An antibody approaching this bacterial plasmid stabilization system protein has to cover a chemically mixed, mostly helical surface. Arginines and lysines lie among carboxylates, aliphatic side chains and tryptophans, and any charge the antibody buries needs a partner to replace the water it loses.

The target sequence is: MKPLAWRPQARIDRQKEVRHYRDHAGPSVAQRLVDASWKALEQVRRDPAIGSPRIGELIEIPGLRSWRVAAFPLIWFYFERADCIDVVRLLGERQDILSIFGEEGGVT

The starting Fv, with its heavy and light variable domains, is: VH: QITLKESGPTLVKPTQTLTLTCTVSGFSPTDYGDHWIRQPPGKALEWLGVIESKGYKSYNAAFMSRLTITKDNSKNQVVLTMNNMDPVDTATYYCARNDRDDPGDIYWGQGTLVTVSS VL: DIQMTQSPSSLSASVGDRVTITCKASQDIRRELAWYQQKPGKAPKLLIYDATARATGVPDRFSGSGYGTDFTFTISSLQPEDIATYFCQQDDILTSTFGQGTKLEIK

Every complex here is a computed model, and every binding outcome is a prediction from those models rather than a measurement. Numbering is sequential along each chain. Antibody residues are marked heavy or light, and each design is compared with the parent sequence, meaning the best one so far.

The first design pairs heavy R100S with light D50G. Heavy R100, in CDR-H3, sits near the like charges of target R19 and R22, while light D50, in CDR-L2, forms a salt bridge with target R11. Predicted binding is reduced, and the antibody cannot be placed reliably. Losing the bridge may outweigh any relief from repulsion, though the two effects are not separated.

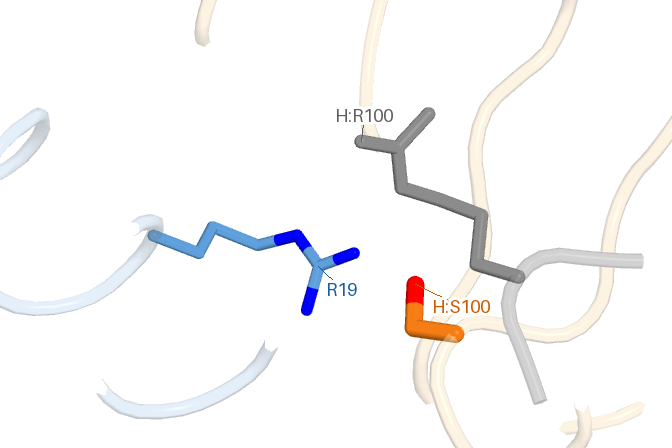
Heavy R100S beside target R19, with the old side chain gray, the new one orange and the target blue. Throughout, dashed lines are the polar contacts of just the one model drawn; the description keeps to bonds found in a majority of the models.

Heavy S58Y enlarges a CDR-H2 serine that has no lasting contact with the target. The substitution is expected to hurt. The modelled complex is too uncertain to say why.

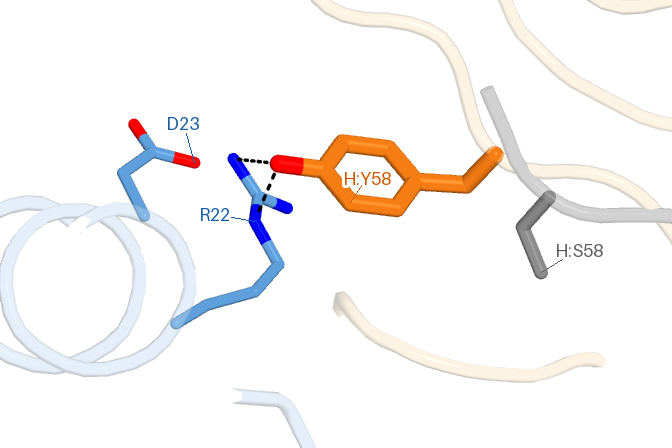
Heavy S58Y with target R22 and D23.

Heavy D31K reverses the charge of a CDR-H1 aspartate that pairs with target R19. Predicted binding falls. No dependable pose emerges, but a lysine here would plausibly turn attraction into repulsion.

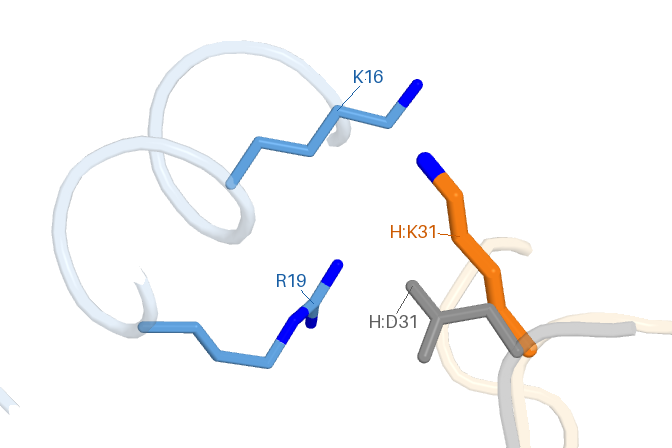
Heavy D31K laid onto the parent's pose, with target K16 and R19.

Light R31M replaces a CDR-L1 arginine that rests against target W6 and W38, close to the positive charge of target R11. Predicted binding is improved, and this becomes the parent sequence. Methionine keeps both tryptophan contacts, light D50 now lies against target R11, and heavy D101 gains a salt bridge to target K16. A flexible, neutral side chain probably supplies the packing without the repulsion.

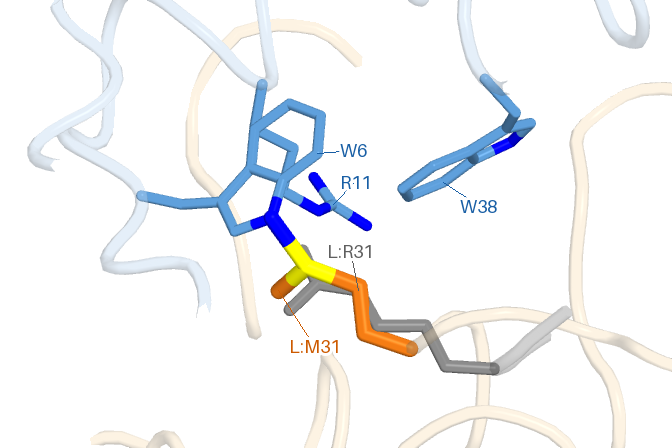
Light R31M among target W6, R11 and W38.

Next come heavy P103R, at a CDR-H3 proline touching target R11, and light M31W, at the methionine against the two tryptophans. Predicted binding is greatly reduced, with no trustworthy pose. A positive charge beside target R11 could be responsible, as could an oversized indole, or both.

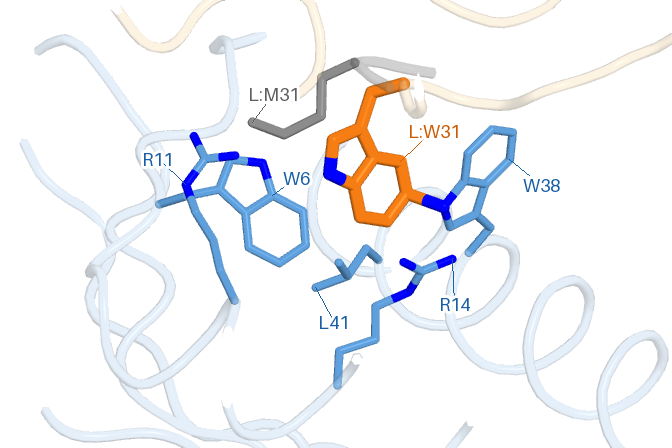
Light M31W with target W6, R11, R14, W38 and L41.

Heavy D31N turns the aspartate bridging to target R19 into its amide. This is expected to weaken binding, and the model settles on no clear arrangement. Since asparagine keeps the shape and lysine also fares poorly, the negative charge seems to be what matters in this background.

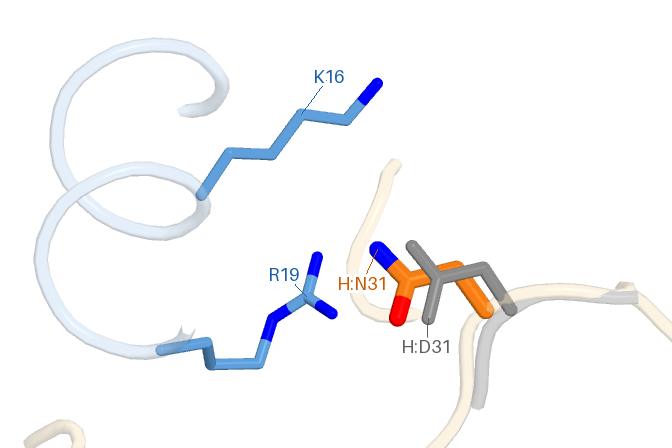
Heavy D31N laid onto the parent's pose, with target K16 and R19.

Heavy D101G removes the CDR-H3 side chain paired with target K16, while light R30F replaces a CDR-L1 arginine lying on target W38. Predicted binding is essentially unchanged, so the parent sequence stays. The phenylalanine meets target W38 and E42, and the glycine only grazes target I12. The substitutions may offset each other, or neither may matter much.

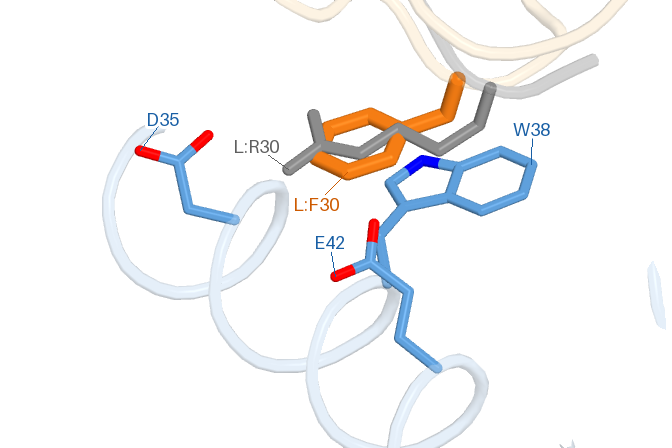
Light R30F with target D35, W38 and E42.

Light R30L puts a branched aliphatic side chain in place of that same arginine on target W38. Predicted binding is reduced. Without a reliable complex the cause is unclear, but hydrophobicity alone appears insufficient here.

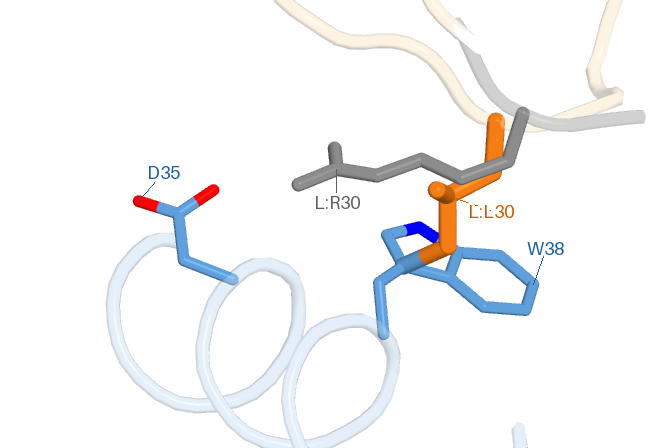
Light R30L beside target D35 and W38.

Another design introduces two tyrosines: heavy S58Y, at the serine without a steady partner, and light R30Y, at the arginine on target W38. Together they are expected to help, and both are carried forward. Heavy Y58 leans on target R22 and hydrogen bonds to target D23. Light Y30 packs against target D35 and W38 and hydrogen bonds to the aspartate. These gains apparently outweigh the loss of the heavy D31 bridge to target R19, the heavy Y56 contact with target R22 and the light M31 contact with target W6. This design alone cannot apportion the credit.

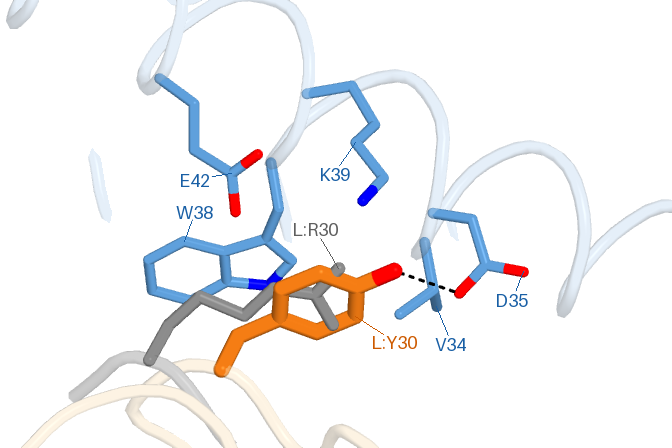
Light R30Y with target V34, D35, W38, K39 and E42.

Heavy Y58G then strips away the ring that contacts target R22 and D23. Predicted binding improves, giving a new parent sequence. Glycine makes no stable contact, but nearby heavy Y56 trades target D23 for R22. Tyrosine at heavy 58, also unfavorable when introduced alone, may hinder the seating of the loop despite its attractive contacts.

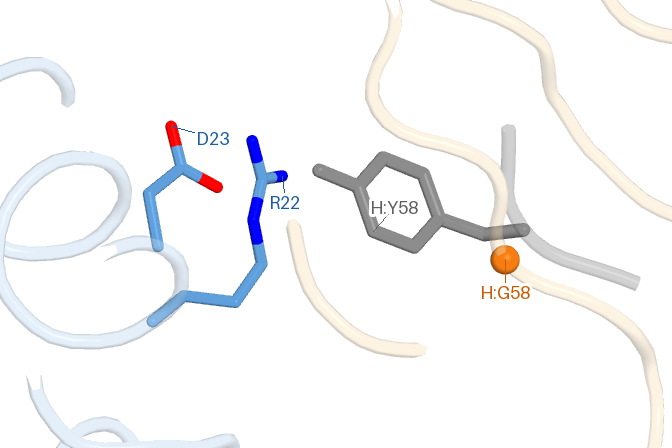
Heavy Y58G with target R22 and D23.

Heavy D101K reverses the charge facing target K16, and light Y49W enlarges a framework tyrosine that just brushes target R11. Predicted binding stays about level, and neither is kept. The lysine lies against target I12 and the tryptophan against target R11. Heavy D31 regains its bridge, while light D50 loses its packing on target R11. The tolerance suggests that the bridge to target K16 is dispensable, although compensation is possible.

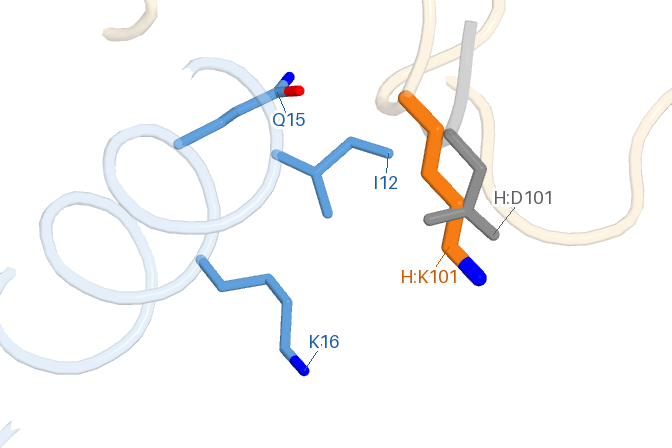
Heavy D101K with target I12, Q15 and K16.

Light Y30R restores arginine where tyrosine engages target D35 and W38. Predicted binding drops sharply. Arginine still touches target W38 but loses the aspartate, and added contacts from light M31 to target W6 and light Y67 to target R45 do not compensate. This single substitution isolates the value of the tyrosine, which probably comes from a rigid ring that packs while presenting a hydroxyl to target D35.

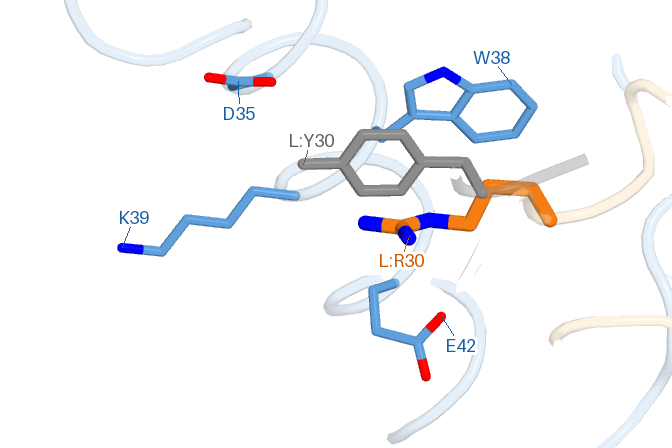
Light Y30R with target D35, W38, K39 and E42.

Light Y30T and light D50T place threonines at that tyrosine and at the aspartate paired with target R11. The combination is expected to hurt badly. The pose shifts: light T30 meets target W6, light T50 hardly reaches target R11, and the bridges from heavy E52 to target R19 and heavy D101 to target K16 disappear. Removing two likely anchors together seems to let the whole antibody slide.

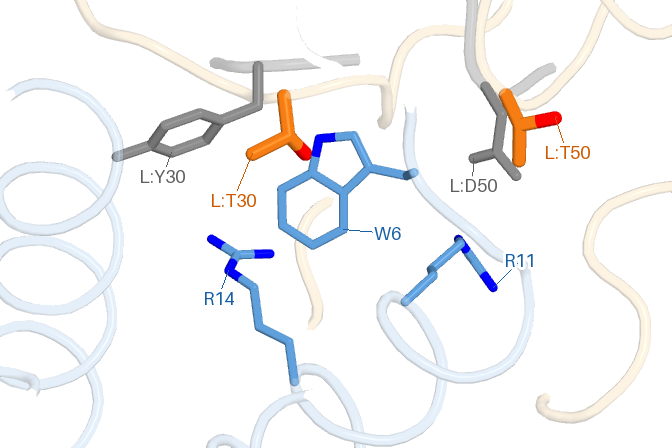
Light Y30T and D50T with target W6, R11 and R14, the parent laid onto the new pose.

Heavy G33E adds a carboxylate at a CDR-H1 glycine with no regular contact, and heavy D101G removes the one paired with target K16. Predicted binding is improved, and both enter the parent sequence. Heavy E33 bridges to target R19 and hydrogen bonds to target Q15, while heavy G101 skims target P8, R11 and I12. Heavy R100 gains contacts with target I12 and Q15, and heavy E52 and Y56 let go of target R22. The new acid is a plausible explanation, but the glycine may also help CDR-H3 rearrange.

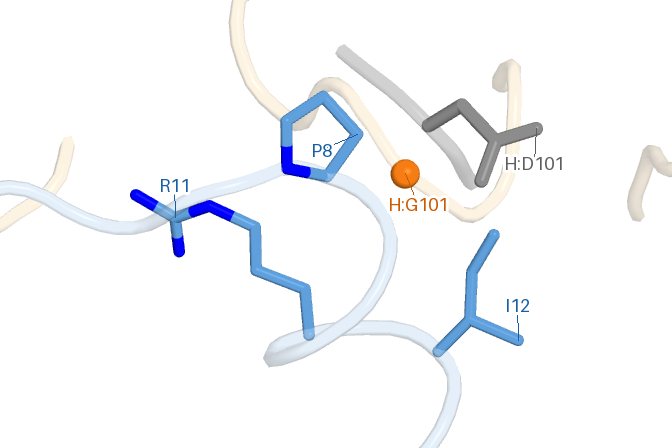
Heavy D101G with target P8, R11 and I12, the parent laid onto the new pose.

Heavy E52A truncates a CDR-H2 glutamate bridging to target R19, and light Y30F removes the hydroxyl bonded to target D35. Predicted binding declines. Alanine scarcely touches target R22, and phenylalanine keeps target W38 and E42 but loses D35. Heavy E33 picks up target R22 while giving up Q15. Either deleted polar group could account for the cost.

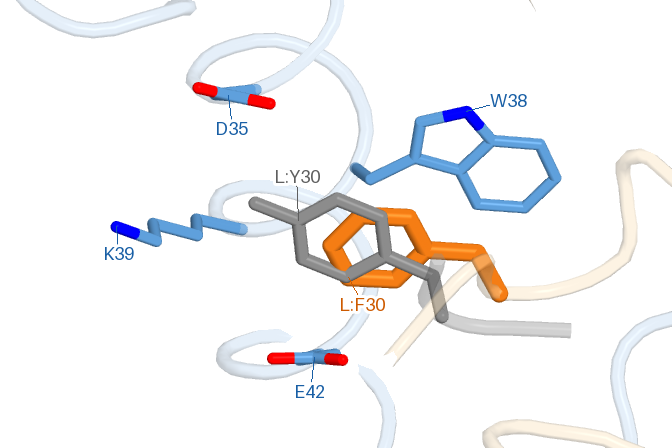
Light Y30F with target D35, W38, K39 and E42.

Light E32D shortens a CDR-L1 glutamate that bridges to target R14 and hydrogen bonds to target W38. With it, light L94Y replaces a CDR-L3 leucine nestled among target V18, R22, A30, Q31 and V34. The pair is expected to hurt. Aspartate barely reaches either partner. Tyrosine hydrogen bonds to the backbone of target V18 but packs against only V18 and R22, and heavy E33 loses its bonds to target Q15 and R19. Shorter reach and poorer fit may both contribute.

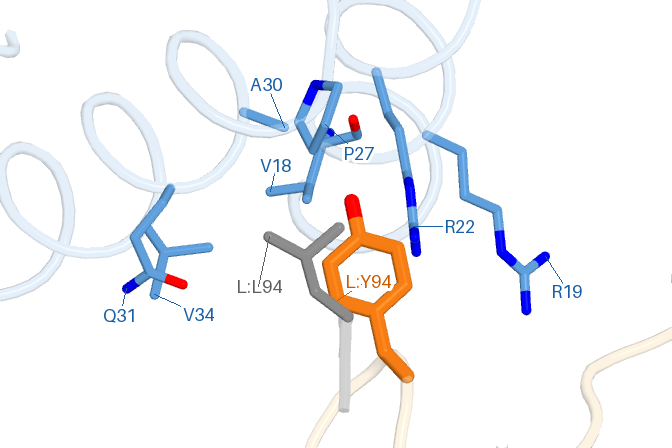
Light L94Y with target V18, R19, R22, P27, A30, Q31 and V34.

Heavy R100L replaces the arginine that touches target I12, hydrogen bonds to target Q15 and sits near target R19. Predicted binding is about the same, and the parent sequence stands. Leucine retains the isoleucine contact, and heavy E52 now bonds to target Q15. Relief from repulsion may be small or balanced by the loss of the arginine's own hydrogen bond.

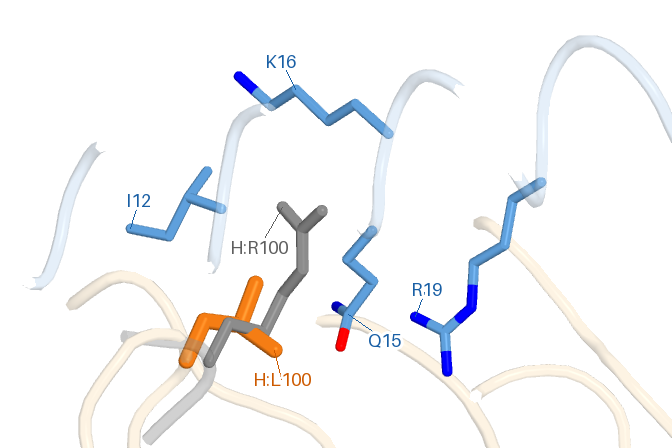
Heavy R100L with target I12, Q15, K16 and R19.

The best design overall carries heavy G33E, S58G and D101G with light R30Y and R31M. Its predicted binding is far better than that of the start, and its interface is modelled with confidence.

Its sequence is: VH: QITLKESGPTLVKPTQTLTLTCTVSGFSPTDYEDHWIRQPPGKALEWLGVIESKGYKGYNAAFMSRLTITKDNSKNQVVLTMNNMDPVDTATYYCARNDRGDPGDIYWGQGTLVTVSS VL: DIQMTQSPSSLSASVGDRVTITCKASQDIYMELAWYQQKPGKAPKLLIYDATARATGVPDRFSGSGYGTDFTFTISSLQPEDIATYFCQQDDILTSTFGQGTKLEIK

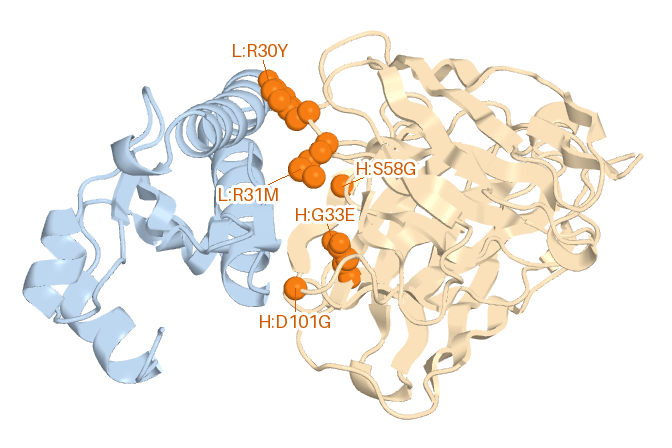
The whole final complex, with the target pale blue, the antibody pale orange and side chains that differ from the start as orange spheres.

For this target, the predictions favor carboxylates facing the arginines: light D50 at target R11, light E32 at target R14, and heavy E33 and E52 at target R19, although each is tested only alongside another substitution. Around target W38 they favor neutral packing, with tyrosine at light 30 reaching target D35 and methionine at light 31. Light I93 and L94 supply aliphatic contact around target V18, and heavy P103 rests on target R11. Glycine suits heavy 58 and is accommodated at heavy 101, while heavy 100 accepts arginine or leucine.

The predictions argue against positive charge at position 31 of either chain, tyrosine at heavy 58, and arginine or leucine at light 30. On the weaker evidence of paired substitutions, they also discourage trimming the acids that reach the target's arginines or putting larger side chains at light 31, light 94 and heavy 103.